Q: Which surface does the binder cover? The target is a DUF177 domain-containing protein from a Bacteroidota bacterium, possibly just one domain of it: MDKLSKYSIPFAGLSVGNHHFNFSIEDAFFENFEFSEIQKANIVVNIEFQKQSAMFILLFEISGTVNIVCDRCLDNFDFPIQGNYKLIVKFGDNQFEETDEILIIPEKEHQVNISQYIYEYIHLCLPLQRIHPENEAGESECNPDVLEKLNKHKNLRNPEEPIDERWNALKNIKLN

The starting binder is a nanobody: EVQLVESGGGLVQAGGSLRLSCVASGITISDDNLAWYRQPPGNERDWVATIQDERTFYADSVKGRFTVSRDNAKNTLYLQMNSLEPEDTATYYCWDNDDDIWGQGTLVTVSS

Backbone model:
């Protein structure tokens, strides 16, 4: 299990200006999150930390792979992810000012832990439909046996046959 | 049992130097985020320095005078304090951020 405290940025020791941080995110990171749908990953998170007098701006660049189940062929595969995200950190005591992009921390703090934001941003990198990418020739990388079965069913459909109205009622309950 | 034990404090004249040590037992600190804090008499505990991976970070008040380091073979965190000033008088604590464990502290007194 990866200790989440390692994802702290000690901002009090930084000069005003831009600073860079890099984190490797692998399987052990996700063990800290109950109900994580990701268990295997190889991700790099690059952060540009912009220290200003009244606030900090963190620009996250996330890239790598996550192991997920393909929605089409159901095989596990390494899905490539890439995303850019922004977090604003302000000092204060009013938690009601927090948003998805704004974090409020006490004035006395010398560091900020960003592990929860890394976790959430990785999930935002995933598309709604999670399927194998195509290779350089434009061919699906899905399991060819599954693709053959899908193509066989598609080719056997006859759109010219009328649909029985009784079957239409059943069809509305049973989605293809 | 997990423990952090500081040593190396004492009385020193302004302009002098001291090296503080923090020896860990029951854990390995080689990959941990580690810090030094200090508590001046009658005041709150203040952050001094952090070592995270191979990078070091310093409070403005000690930058250029103090150096934090670790020796993985000895499982020990160090604070080299040079050009000491009376304002550096405090009890110095080491802290393991990963395990949230504090040492007992070592007193540094800087006379004018």
């Amino acid at each position: 299990m990866d200790k989440l405290s390692k994802y702290s940025i000690p901002f009090a020791g930084l000069s005003v200006g831009n600073h860079h941080f890099n984190f490797s995110i692998e399987d052990a990171f996700f063990e800290n999150f109950e109900f994580s749908e990701i268990q295997k990953a190889n991700i790099v998170v690059n952060i540009e930390f912009q220290k200003q007098s009244a606030m900090f701006i963190l620009l996250f660049e996330i890239s790598g792979t996550v192991n997920i189940v393909c929605d089409r062929c159901l095989d596990n595969f390494d899905f490539p992810i890439q995303g850019n995200y922004k977090l604003i950190v302000k000092f204060g005591d009013n938690q009601f000012e927090e948003t998805d992009e704004i974090l409020i921390i006490p004035e006395k703090e010398h560091q900020v832990n960003i592990s929860q934001y890394i976790y959430e941003y990785i999930h935002l990198c995933l598309p709604l439909q999670r399927i194998h990418p195509e290779n350089e020739a434009g061919e699906s990388e899905c399991n060819p046996d599954v693709l053959e079965k899908l193509n066989k069913h598609k080719n056997l459909r006859n759109p010219e046959e009328p649909i029985d109205e009784r079957w239409n009622a059943l069809k509305n309950i049973k989605l293809n | 049992e997990v423990q952090l034990v500081e040593s190396g404090g004492g009385l020193v004249q302004a302009g002098g130097s001291l090296r503080l040590s923090c020896v860990a037992s029951g854990i390995t600190i080689s990959d941990d985020n580690l810090a030094w804090y200090r508590q001046p008499p009658g005041n709150e505990r203040d952050w001094v320095a952090t070592i995270q991976d191979e990078r070091t970070f310093y409070a403005d008040s000690v930058k250029g005078r103090f150096t934090v380091s670790r020796d993985n073979a000895k499982n020990t965190l160090y604070l080299q304090m040079n050009s000491l000033e009376p304002e550096d008088t405090a009890t110095y604590y080491c802290w393991d951020n990963d395990d949230d464990i504090w040492g007992q502290g070592t007193l540094v007194t800087v006379s004018s």

A: It covers the target's N-terminal region, including helical K3 and S5, strand residues S8, P10 and F21, and a neighbouring loop at H110. Numbering runs sequentially along each chain, without antibody conventions. All structures and outcomes here are computed by a model, not measured.

Q: Take D to H at position 32 in CDR1, Y to F at 58 in CDR2, and W to G at 95 in CDR3. D32 has no steady contact, Y58 grazes target A12 and G13, and W95 grazes target Q111. What happens to affinity?

A: It is predicted to rise greatly, making this the current lead. H32 brushes target K3 and S5, F58 sits much as before, and G95 has no steady partner. The pose shifts: binder N33 packs against target S5 and K6, and binder D96 hydrogen-bonds to S5, while binder K63 and D98 give up some contacts. Removing the tryptophan may allow this resettling, but no single mutation can be credited.

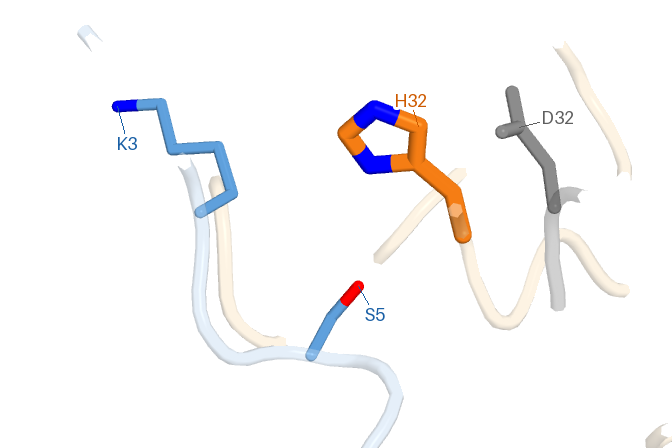
D to H at position 32 near target K3 and S5, with the old side chain gray, the new one orange and target residues blue. The close-ups each come from a single predicted structure, whose polar contacts are dashed; the description keeps to bonds found in a majority of the models.

Q: Would N to H at position 33 with R to V at 55 be worse or better? N33 hydrogen-bonds to the target's S5 backbone; R55, in CDR2, bonds to its H20 backbone and lies against F21.

A: Far worse, by prediction, with no reliable pose. Valine cannot make arginine's side-chain hydrogen bond, and histidine may fit poorly.

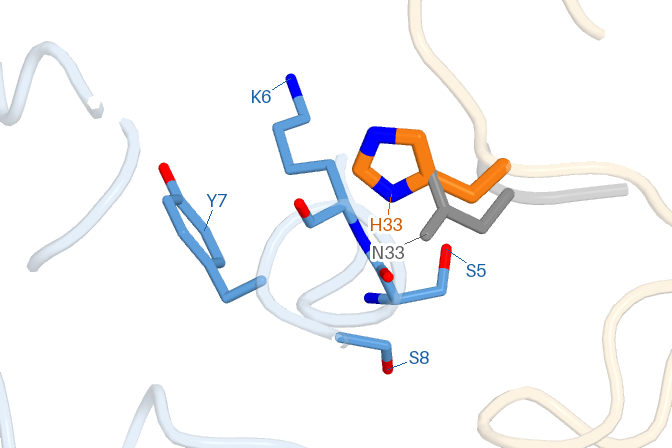
N to H at position 33, with target S5, K6 and S8.

Q: Are N to G at position 33, D to E at 96 and D to L at 99 harmful or helpful? N33 and D96 both bond to target S5, which D99, in CDR3, only skims.

A: Very harmful, the model suggests. G33 bonds to S5 through its own backbone, E96 also bonds there, and L99 rests against target D2. Losing the packing of binder N33 may matter, but the contacts don't explain so large a drop.

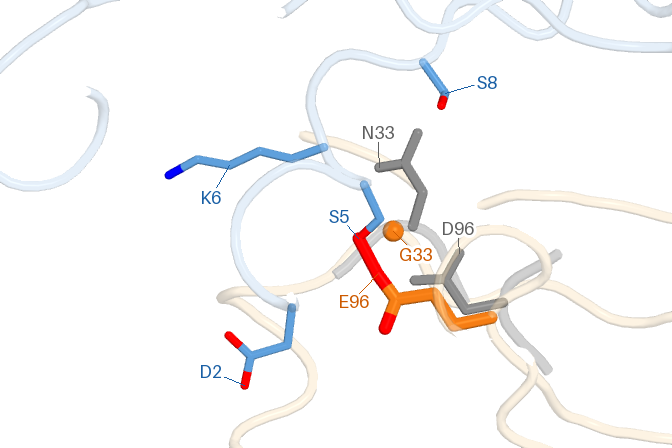
N to G at position 33 and D to E at 96, with target S5 and K6.

Q: What do R to S at position 55 and D to T at 98 do? R55 holds target H20 and F21; D98 packs against target S5 and hydrogen-bonds to S8, Q111 and N113.

A: They sharply reduce predicted affinity. S55 has no steady contact, and T98 keeps only the S5 packing. Both are probably too short to reach their former bonding partners.

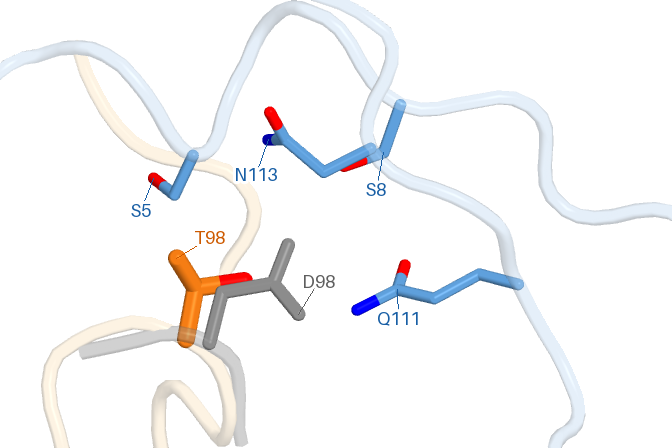
D to T at position 98, with target S5, S8, Q111 and N113.

Q: How does affinity respond to N to D at position 33 and Q to L at 52? N33 bonds to the target's S5 backbone, and Q52, in CDR2, to its S8 backbone.

A: It is expected to fall steeply, and the model cannot place the binder with confidence. Both mutations remove a side-chain hydrogen-bond donor, which target backbone carbonyls may need.

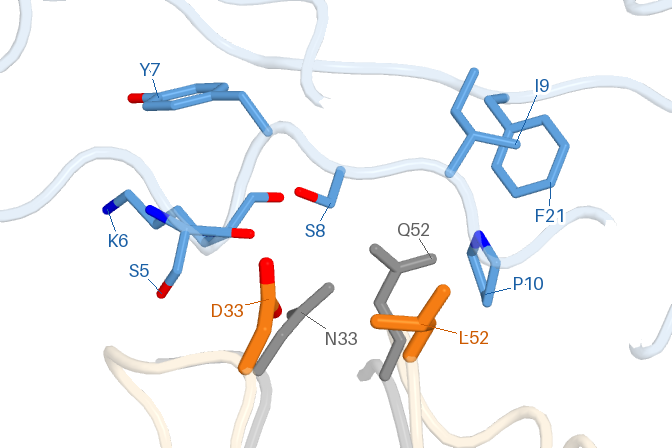
Q to L at position 52 and N to D at 33, overlaid on the earlier pose, with target S5 and S8.

Q: Would D to E at position 31, F to H at 57 and D to G at 96 bind worse or better? D31 grazes target K6, F57 nestles against target P10, G13, L14 and F21, and D96 bonds to target S5.

A: Much worse in the model, with no dependable pose. Histidine is probably too polar for that greasy patch, and glycine has no side chain to offer S5.

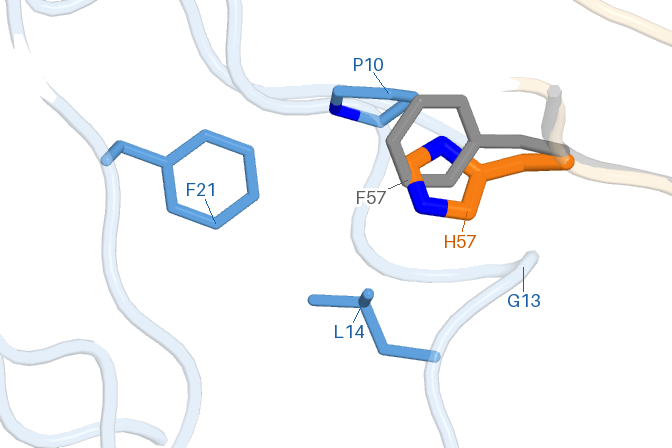
F to H at position 57, overlaid on the earlier pose, with target P10, L14 and F21.

Q: Do R to Y at position 55, F to M at 57 and D to E at 98 harm or help? R55 and F57 share target F21, while D98 bonds to target S8, Q111 and N113.

A: The prediction is severe harm, and the pose is uncertain. Methionine stays hydrophobic and glutamate stays acidic, so shape may matter, though losing the arginine could be enough.

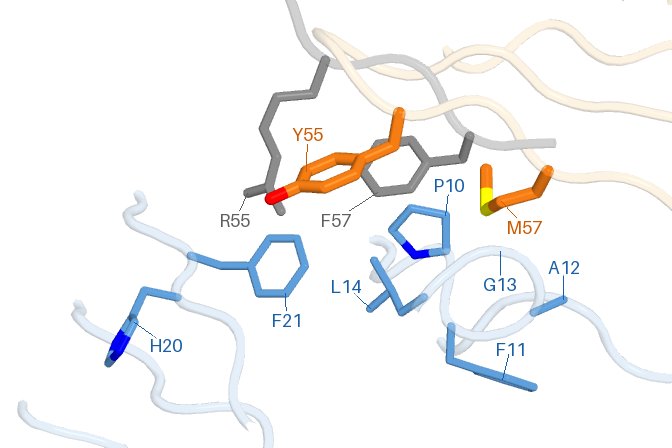
F to M at position 57 and R to Y at 55, with target P10, H20 and F21.

Q: What about N to W at position 33 and D to N at 99? N33 sits against target S5 and K6, and D99 skims S5.

A: Predicted affinity drops heavily. The binder adopts a different pose, with W33 against target V146 and K149 and its backbone bonded to H153; N99 has no steady contact. Tryptophan may be too bulky for the original site.

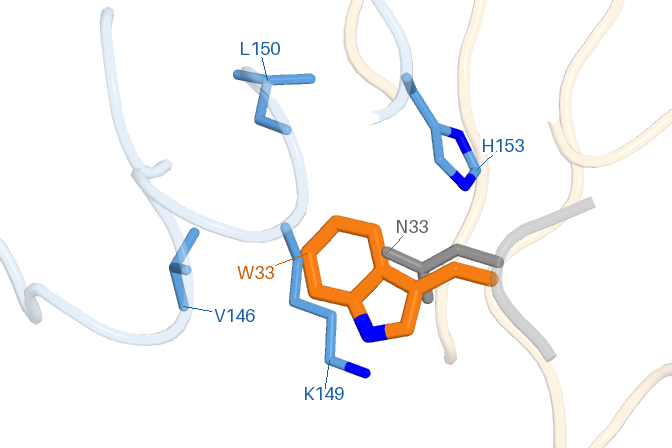
N to W at position 33, with the old binder overlaid on the new pose beside target V146, K149 and H153.

Q: What do N to Q at position 33 and D to Q at 98 do to affinity? N33 bonds to the target's S5 backbone, and D98 to its S8, Q111 and N113.

A: They raise it, by prediction, and this variant becomes the current lead. Q33 bonds to S5 through its own backbone and also hydrogen-bonds to the target's S8 backbone. Q98 packs against S5 and N113, and binder D31 settles against target K3. The longer amide at 33 plausibly helps by reaching the strand, though its effect isn't isolated.

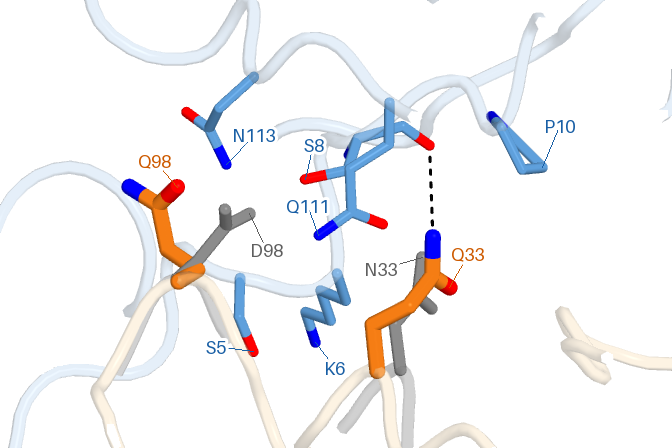
N to Q at position 33 and D to Q at 98, with target S5, S8 and N113.

Q: Would Q to N at position 52, F to S at 57 and N to D at 97 be worse or better? Q52 bonds to the target's S8 backbone, F57 covers its hydrophobic patch, and N97, in CDR3, leans on its H110.

A: Far worse, as modelled, with no trustworthy pose. Serine would leave the patch bare, and asparagine may fall short of S8.

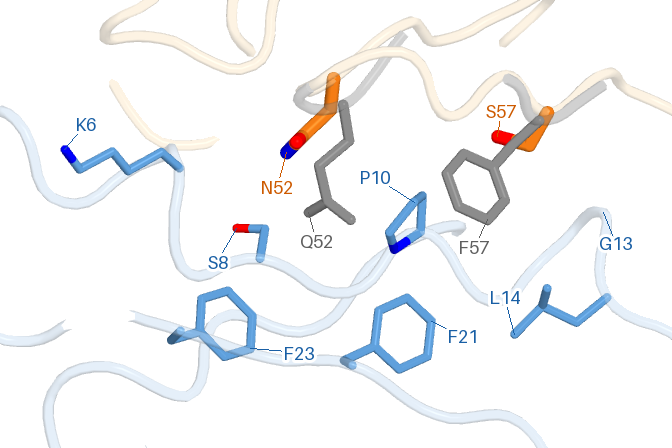
F to S at position 57 and Q to N at 52, with target S8, P10, L14 and F21.

Q: Are D to Y at position 31 and D to M at 99 harmful or helpful? D31 now forms a salt bridge with target K3, and D99 lies near the like charge of target D2.

A: Strongly harmful, it is predicted, and the placement is uncertain. Losing the salt bridge may outweigh any relief from repulsion.

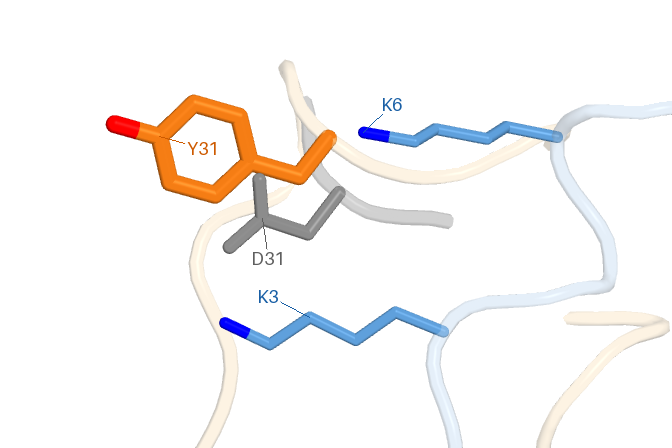
D to Y at position 31, overlaid on the earlier pose, with target K3 and K6.

Q: What do D to E at position 31 and F to H at 58 do? D31 pairs with target K3, and F58 grazes target A12 and G13.

A: They greatly reduce computed affinity. E31 loses K3 and only brushes target K6, while H58 still grazes the same pair. Binder T50, Q52 and K63 gain contacts without compensating. Aspartate's length may matter as well as its charge.

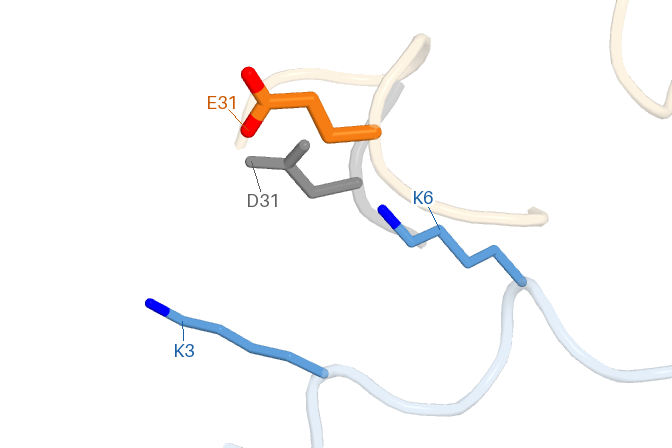
D to E at position 31, with target K3 and K6.

Q: How does affinity fare with D to L at position 96 and D to H at 99? D96 bonds to target S5, and D99 sits near target D2.

A: The model lowers it sharply and finds no convincing pose. Leucine may be a poor fit in this polar spot, or histidine too large beside the target's N-terminus.

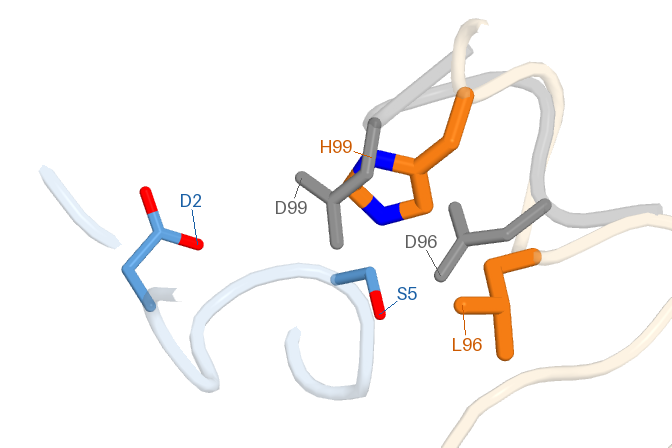
D to L at position 96 and D to H at 99, overlaid on the earlier pose, with target D2 and S5.

Q: Would D to Y at position 31, F to Y at 57 and D to S at 96 be worse or better? The originals engage target K3, the P10, L14 and F21 patch, and S5, respectively.

A: Much worse is the prediction, with the pose unresolved. The salt bridge cannot form, and the added hydroxyl at 57 may suit the patch badly.

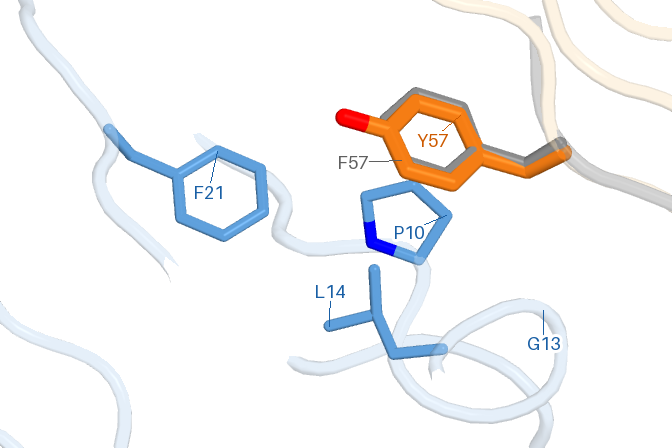
F to Y at position 57, with target P10, L14 and F21.

Q: Do N to G at position 97 and D to S at 99 harm or help? N97 leans on target H110, and D99 is close to target D2.

A: They are predicted to help, giving a new current lead. G97 just reaches target Q111, and S99 target M1. Binder H32 now bonds to the target's D2 backbone and packs against K3, and binder Q33 meets target K6, though binder D96 loses its S5 bond. Serine may ease repulsion without adding bulk, but since other uncharged residues at 99 appear in poorer variants, the glycine could matter as much.

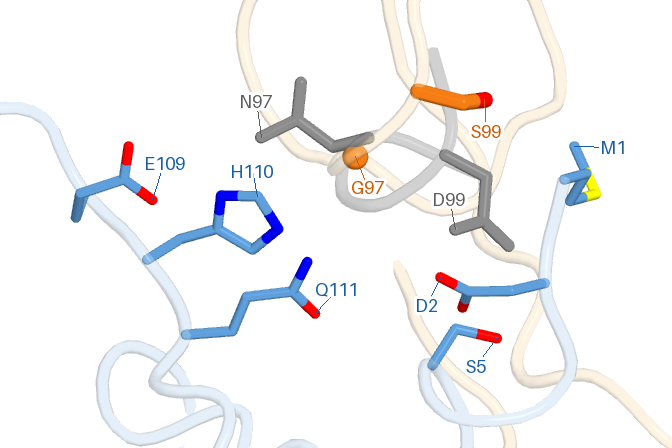
N to G at position 97 and D to S at 99, with target M1, D2, H110 and Q111.

Q: What do D to P at position 31 and S to R at 99 do? D31 pairs with target K3, and S99 brushes target M1.

A: They cut predicted affinity steeply. R99 packs against target M1 and D2, but P31 only grazes target K6. Binder Q52 gains a bond to the K6 backbone, while binder Q33, T50 and D96 lose packing. The missing salt bridge is a likely contributor.

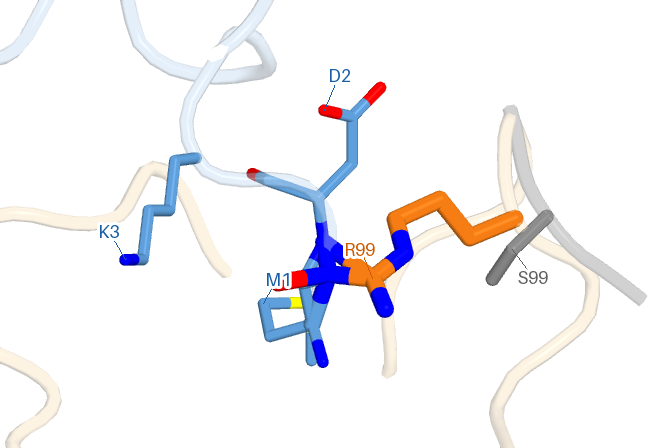
S to R at position 99, with target M1, D2 and K3.

Q: Which design comes out best overall?

A: The one carrying H32, Q33, F58, G95, G97, Q98 and S99. It is predicted to bind far better than the start, with a confidently modelled interface: EVQLVESGGGLVQAGGSLRLSCVASGITISDHQLAWYRQPPGNERDWVATIQDERTFFADSVKGRFTVSRDNAKNTLYLQMNSLEPEDTATYYCGDGQSDIWGQGTLVTVSS

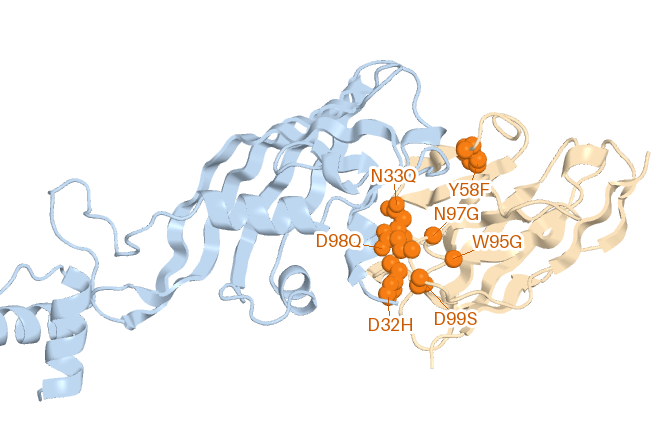
The final complex, with the target pale blue, the binder pale orange and side chains that differ from the start as orange spheres.

Q: So what does this target want from a binder?

A: The predictions favor a phenylalanine at binder position 57 on target P10, L14 and F21, with framework W47 and Y37 against target H110. Around them they favor polar groups with the right reach: glutamines at 33 and 52 for the target's S8 backbone, arginine at 55 for its H20 backbone, and glutamine at 98 for its S8 and N113. At the target's N-terminus, they favor aspartate at 31 for K3, histidine at 32 for the D2 backbone, aspartate at 96 against M1 and S5, and small residues at 95, 97 and 99.

They argue against rings at 33, large side chains at 99, and replacing binder D31, Q52, R55, F57 or D96, even conservatively. Because mutations always come in groups, each single-position preference remains an inference.